Biochemist: The target is a phage tail tube protein from Shewanella, possibly just one domain of it: MKSIGEAAIRYNGKQWKTIDNGATLDPGGSERPEQKGAGRVWGFTETTVAPTIEIKIKADADVDIIDLRDIVDATIEFDGRNGQRWMLVNAWTASPPKLDGGVISLTMKAYDCVRV

The starting minibinder is: SKKLEEIKKVHEEFLKKLGFPEERRKGSAENLVAAVKVYLSKGNRERLRKFIRFSAEKQKNLAKKLFGGEKFSDEELEKARKEALERIEKIAFN

Structure prediction before any mutation:
Amino acid sequence: MKSIGEAAIRYNGKQWKTIDNGATLDPGGSERPEQKGAGRVWGFTETTVAPTIEIKIKADADVDIIDLRDIVDATIEFDGRNGQRWMLVNAWTASPPKLDGGVISLTMKAYDCVRV
Amino acid sequence: SKKLEEIKKVHEEFLKKLGFPEERRKGSAENLVAAVKVYLSKGNRERLRKFIRFSAEKQKNLAKKLFGGEKFSDEELEKARKEALERIEKIAFN
Repeated sequence: MKSIGEAAIRYNGKQWKTIDNGATLDPGGSERPEQKGAGRVWGFTETTVAPTIEIKIKADADVDIIDLRDIVDATIEFDGRNGQRWMLVNAWTASPPKLDGGVISLTMKAYDCVRV
Repeated sequence: SKKLEEIKKVHEEFLKKLGFPEERRKGSAENLVAAVKVYLSKGNRERLRKFIRFSAEKQKNLAKKLFGGEKFSDEELEKARKEALERIEKIAFN
């Protein structure tokens, strides 16, 4: 049985070693800021927010932080609690990863997030 | 699936024309077909079409950034993108 904190993360089919509760998935979507005029709200506009995943990876000999920094096109699979599975399509590293205390903090964004 | 293998081959040929090394071409093609497989299984033809267009545009822009200048004109890059997109769309939606 897997808890939400034991989610498995695969990068191009290879599983990364994450710390407990080390992955946070935001599937993205639309933000709808209101539109106003003449003292009334007349509707909203819509903006797209990219899917984002934050991952804390155990740094070991198999993981190179420079390779993580340079990811521009990846398939990320997120296996969640109770067999729920998500794919981040065409993911890339959104900001430089940071290594601290044997843990690499990595933020990735993707073109799309789909339930698989 | 024959469809996915054909798409993979077309994508690799496209990236070869753009000057990408073999390792990069193969990895990118695996990522493309992994996504195409999921979109096809969900029956979401509009999402699939948008993704295919996005992918071809992204590879063209990366090639321009990495290899641009005298090696490839903008017209050559756009021609390669358009050709690859048309071939992949034909396979995906037939």

Structural biologist: Every structure and binding outcome here is computed, and none is measured.

Biochemist: Which binds more strongly, the starting design or its p.Lys42Tyr mutant?

Structural biologist: The starting design is predicted to, so it remains the current lead. Lys42, in the binder's second helix, hydrogen-bonds to the backbone of target Arg115. Tyrosine instead rests against target Arg85 and Val116, while binder Ala35 and Val38 lose touch with target Val89 and Val114, respectively. The ring's contacts apparently do not repay those losses.

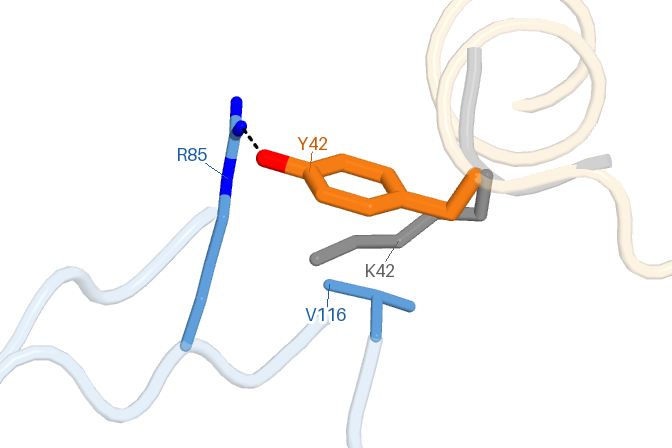
The p.Lys42Tyr site near target Arg85 and Val116, with the old binder overlaid on the new pose, the old side chain gray, the new one orange and target residues blue. Dashes in these pictures mark polar contacts in a single prediction; some don't hold up in repeat predictions, and the text doesn't count them.

Biochemist: Does p.Phe51Arg lose or gain affinity relative to the current lead?

Structural biologist: It loses a great deal of predicted affinity. Phe51, in the binder's third helix, lies against target Val89 and Tyr111, and its backbone hydrogen-bonds to that tyrosine. With arginine, no reliable binding arrangement emerges. A charge is probably costly to bury against this largely nonpolar patch.

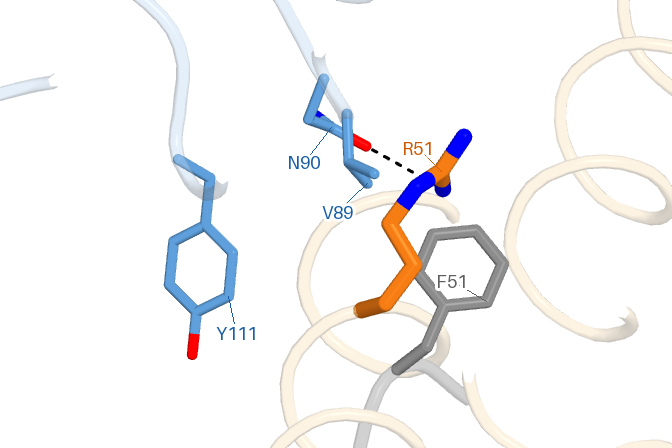
The p.Phe51Arg site with target Val89, Asn90 and Tyr111.

Biochemist: Would p.Ser28Leu/p.Ala35Lys be a gain or a loss for binding?

Structural biologist: A large predicted loss. Both sit in the binder's second helix. Ser28 only grazes target Asp73, and leucine finds no lasting partner. Lysine keeps Ala35's contact with target Val89 and adds a hydrogen bond to target Asn90, but binder Asn31 and Lys58 lose their bonds to the target backbone. Lysine may crowd a spot suited to alanine, though neither substitution is tested alone.

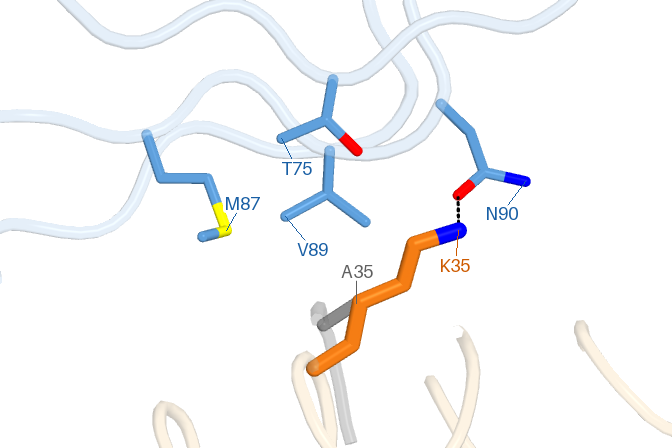
The p.Ala35Lys site with target Thr75, Met87, Val89 and Asn90.

Biochemist: Would p.His11Arg/p.Lys50Glu count as affinity maturation?

Structural biologist: No, predicted affinity stays flat, and the lead is unchanged. Position 11, in the binder's first helix, has no persistent target contact with either residue. Lys50, in the third, bonds to target Tyr111 through its backbone, whereas glutamate only brushes that residue. The lysine's charge seems to contribute little.

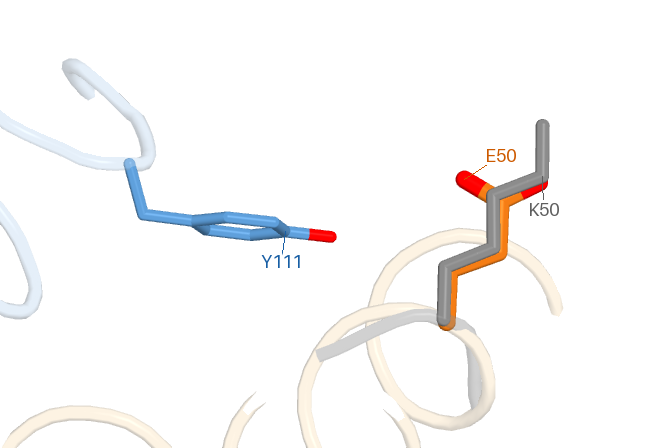
The p.Lys50Glu site with target Tyr111.

Biochemist: How does p.Asn31His/p.Lys42Phe rank against the current lead?

Structural biologist: The lead is predicted to bind more strongly. Asn31, in the binder's second helix, touches target Ala74 and hydrogen-bonds to target Thr75 and the Asp73 backbone. Histidine nestles among these residues, bonding to target Thr75 and Asn90. Phenylalanine, however, trades binder Lys42's bond to the target backbone for contact with target Val116, and binder Tyr39 loses its bond to target Asp112. The decline resembles that with tyrosine at 42, so histidine's own effect is unclear.

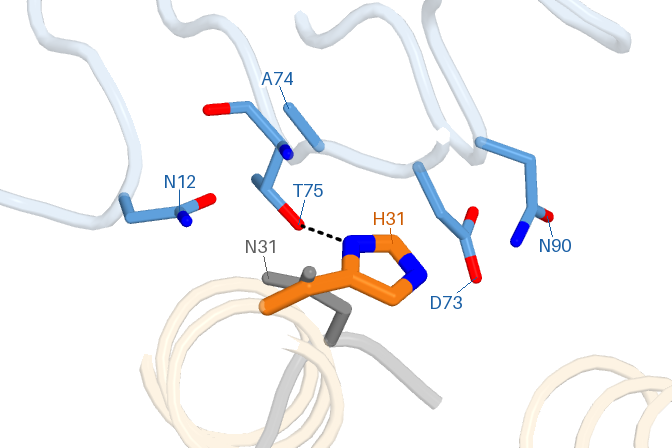
The p.Asn31His site with target Asp73, Ala74, Thr75 and Asn90.

Biochemist: Does affinity rise or fall with p.Arg24Gln/p.Arg47Phe?

Structural biologist: It falls sharply in the prediction. Arg24, in the binder's second helix, skims target Val72, while glutamine leans on target Asn12. Arg47, in the third, forms a salt bridge with target Asp112. Phenylalanine still touches that aspartate but cannot balance its charge, and the binder settles differently. The missing salt bridge is the likelier cause, although the substitutions are not separated.

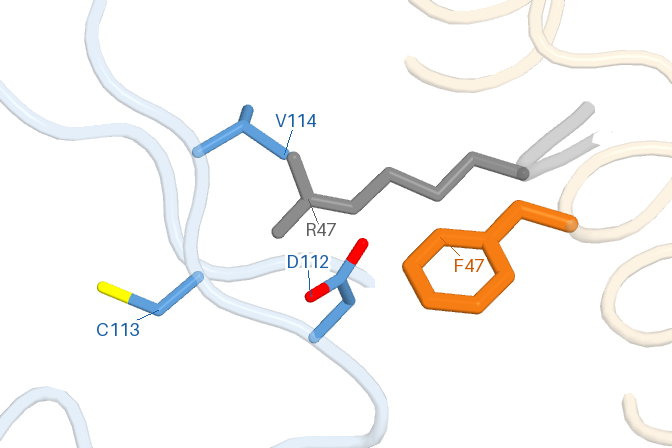
The p.Arg47Phe site with target Asp112, Cys113 and Val114.

Biochemist: Is p.Asn31Tyr a gain or a loss?

Structural biologist: A large loss, as modelled. Tyrosine reaches over to target Arg10, abandoning the asparagine's hydrogen bonds to target Asp73 and Thr75. Binder Lys58 also lets go of target Asn90. I infer that this long ring cannot fit where the compact amide makes its bonds.

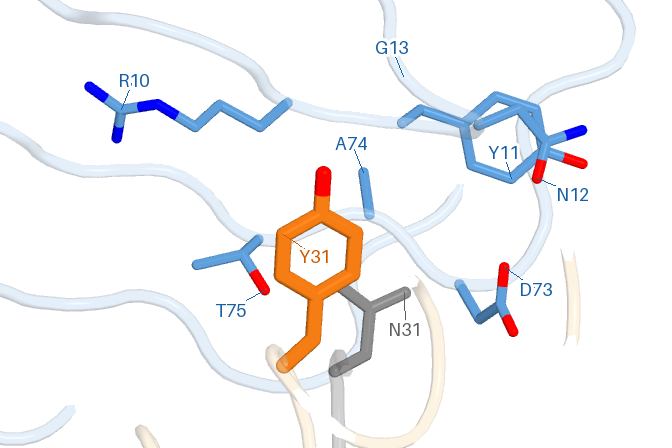
The p.Asn31Tyr site with target Arg10, Asp73, Ala74 and Thr75.

Biochemist: Does p.Arg24Leu/p.Lys42Tyr mature affinity?

Structural biologist: No, it erodes predicted affinity. Leucine gives up binder Arg24's faint contact with target Val72. Tyrosine again exchanges the bond to the target's Arg115 backbone for contact with Val116. The binder moves, and contacts with target Val89 and Val114 are lost, as with p.Lys42Tyr alone, so the tyrosine could account for the result.

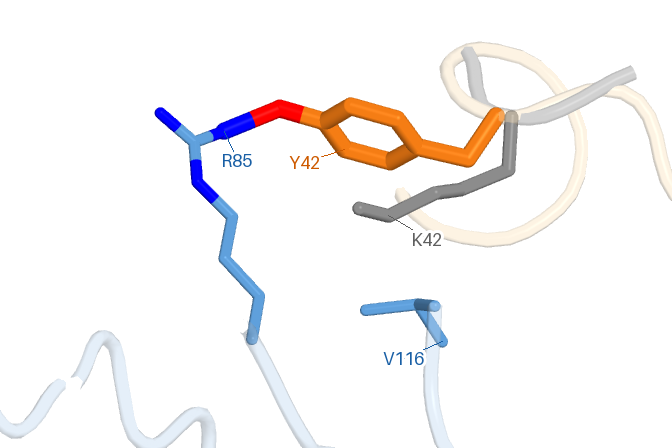
The p.Lys42Tyr site near target Arg85 and Val116, with the old binder overlaid on the new pose.

Biochemist: Between p.Asn31Asp/p.Tyr39Met and the current lead, which binds more strongly?

Structural biologist: The lead, by a wide predicted margin. The mutant has no dependable placement, so its contacts cannot be read. Aspartate lacks asparagine's hydrogen-bond donor and brings a negative charge near target Asp73. Methionine, farther along the binder's second helix, lacks the hydroxyl that Tyr39 offers target Asp112. Either could be responsible.

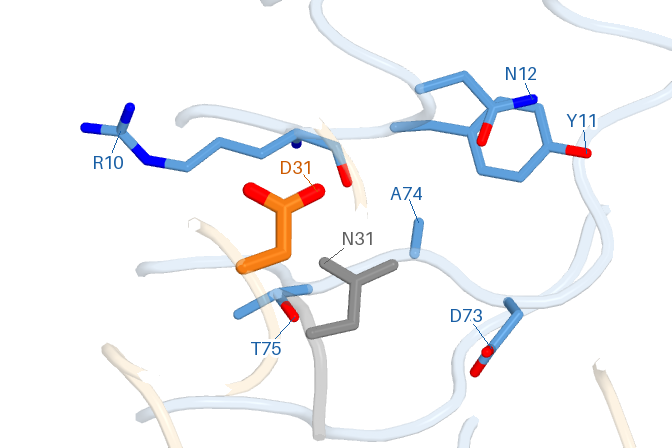
The p.Asn31Asp site with target Arg10, Asp73, Ala74 and Thr75.

Biochemist: Does p.Arg53Lys lose or gain affinity?

Structural biologist: Neither, according to the prediction, so it is not kept. Position 53 is in the binder's third helix, but neither side chain engages the target consistently, and the positive charge is preserved.

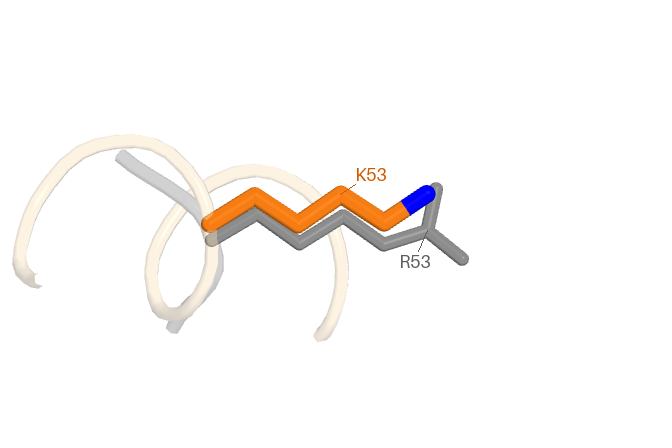
The p.Arg53Lys site, with no target residue close enough to draw.

Biochemist: Would p.Ala34Val be a gain or a loss?

Structural biologist: Neither one, as computed, and alanine stays. Ala34, in the binder's second helix, lightly touches target Thr75 and Met87. Valine sits more firmly against Met87, while binder Asn31 loses contact with target Ala74. There seems to be room for the extra bulk but no net reward.

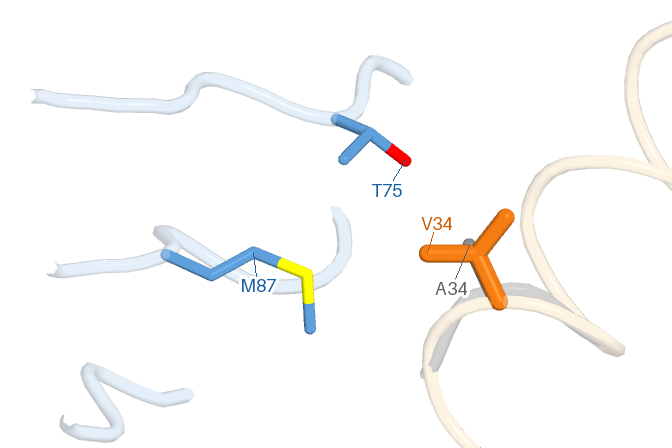
The p.Ala34Val site with target Thr75 and Met87.

Biochemist: Is p.Phe54Ala an affinity-maturing substitution?

Structural biologist: No, it severely erodes predicted affinity. Phe54, in the binder's third helix, covers target Asn90 and Tyr111. Alanine reaches neither, the binder repositions, and contacts with target Val89 and Val114 also go. The ring probably both buries surface and holds the helices in place on the target.

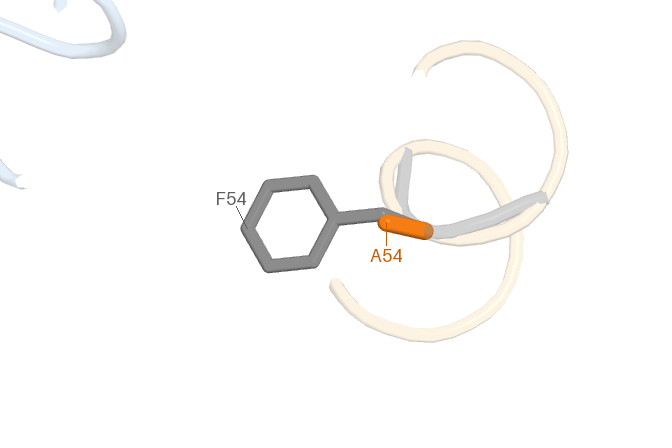
The p.Phe54Ala site, with the old binder overlaid on the new pose and no target residue close enough to draw.

Biochemist: How does p.Phe51Met rank against the current lead?

Structural biologist: The mutant is predicted to bind much more strongly and becomes the current lead. Methionine keeps the contacts with target Val89 and Tyr111, though not the backbone hydrogen bond. Binder Asn31 gains a bond to the backbone of target Arg10 and moves its packing from target Ala74 to Thr75, while binder Gln59 bonds to target Asp73. An uncharged, flexible side chain may let the helices seat better, but the local contacts alone do not explain so large a gain.

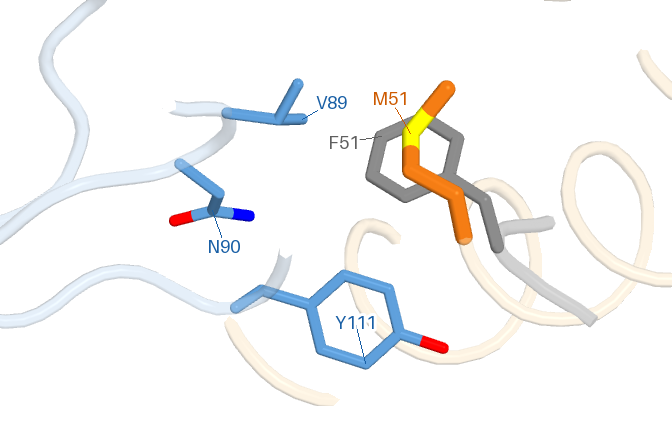
The p.Phe51Met site with target Val89, Asn90 and Tyr111.

Biochemist: On that lead, does p.Asp74Glu lose or gain affinity?

Structural biologist: Neither gain nor loss is predicted, so it is not carried forward. Position 74, in the binder's fourth helix, has no stable target contact with either acidic residue.

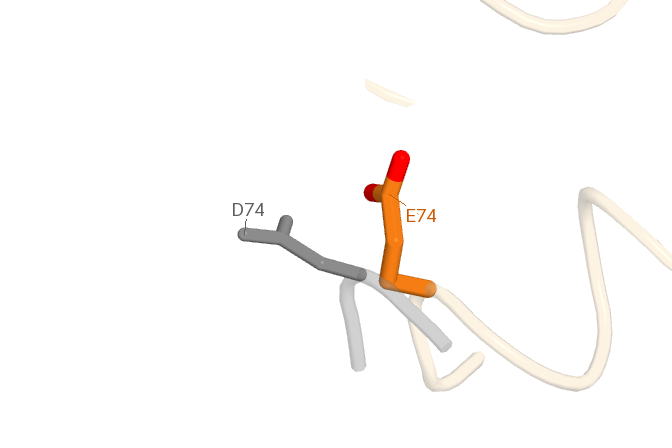
The binder's p.Asp74Glu site, with no target residue close enough to draw.

Biochemist: With Met51 in place, is p.Asn31Tyr a gain or a loss?

Structural biologist: A large predicted loss. In this lead, binder Asn31 hydrogen-bonds to target Thr75 and the Arg10 backbone. With tyrosine, the binder has no convincing position on the target. The same result in both backgrounds strengthens the inference that tyrosine cannot stand in for this amide.

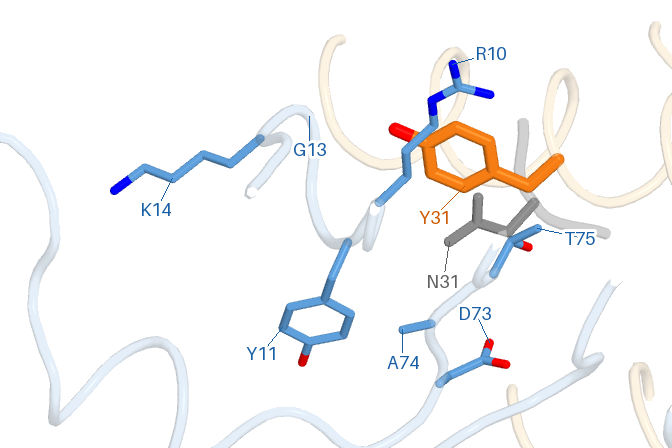
The p.Asn31Tyr site with target Arg10, Asp73, Ala74 and Thr75.

Biochemist: Would p.Asn44Leu/p.Met51Tyr be considered affinity-maturing?

Structural biologist: Yes, predicted affinity improves, and this mutant becomes the current lead. Asn44, in a binder loop, has no regular target partner, and leucine just reaches target Val114. Tyrosine at 51 retains methionine's contacts with target Val89 and Tyr111, and also lies against target Asn90 and hydrogen-bonds to it. Binder Arg24 gains a salt bridge with target Asp73. Tyrosine plausibly suits a nonpolar patch with a polar edge, but the credit belongs to the pair.

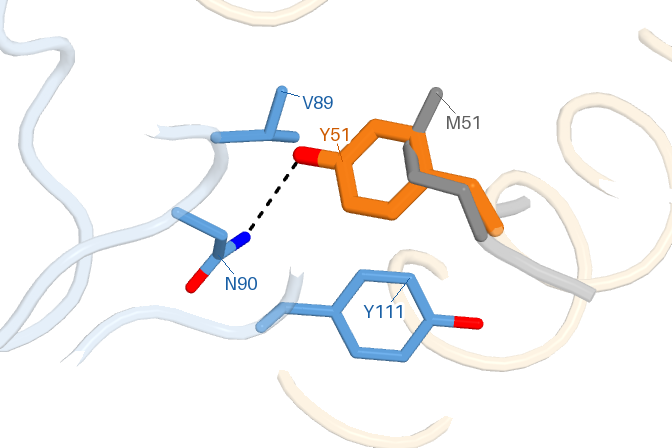
The p.Met51Tyr site with target Val89, Asn90 and Tyr111.

Biochemist: Which design is best overall?

Structural biologist: That last mutant, which is p.Asn44Leu/p.Phe51Tyr relative to the start. It is predicted to bind far more strongly than the starting design, with a confidently modelled interface. Its sequence is: SKKLEEIKKVHEEFLKKLGFPEERRKGSAENLVAAVKVYLSKGLRERLRKYIRFSAEKQKNLAKKLFGGEKFSDEELEKARKEALERIEKIAFN

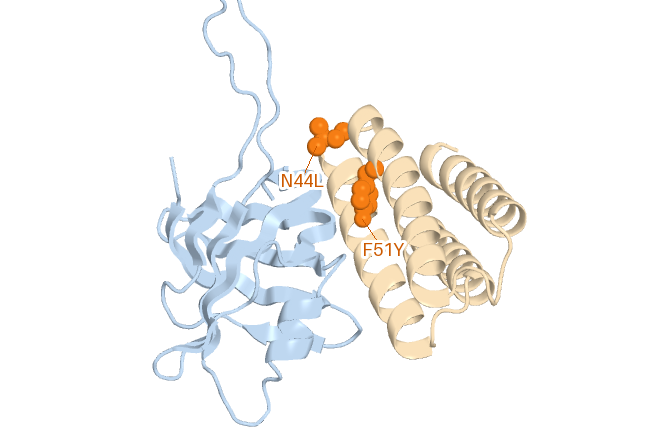
The whole final complex, with the target pale blue, the binder pale orange and the side chains that differ from the start as orange spheres.

Biochemist: What does this target want from a binder?

Structural biologist: The predictions favor uncharged cover for the strands carrying target Met87, Val89, Tyr111 and Val114. On the binder, that means compact nonpolar Ala35 and Val38, the ring of Phe54, and methionine or tyrosine at 51, the latter seen only alongside Leu44.

Around that core, they favor well-matched polar groups. Binder Asn31 bonds to target Thr75 and nearby backbone, Tyr39 and Arg47 meet target Asp112, and Lys42 reaches the backbone of target Arg115. In the final model, binder Arg24 and Gln59 also engage target Asp73, and Lys58 bonds to target Asn90 and the Val72 backbone.

They disfavor arginine at binder position 51, alanine at 54, tyrosine at 31 and an aromatic ring at 42. Lysine at 35, phenylalanine at 47, aspartate at 31 and methionine at 39 are also suspect, though each appears only in a double mutant. The substitutions at 11, 34, 50, 53 and 74 make little predicted difference.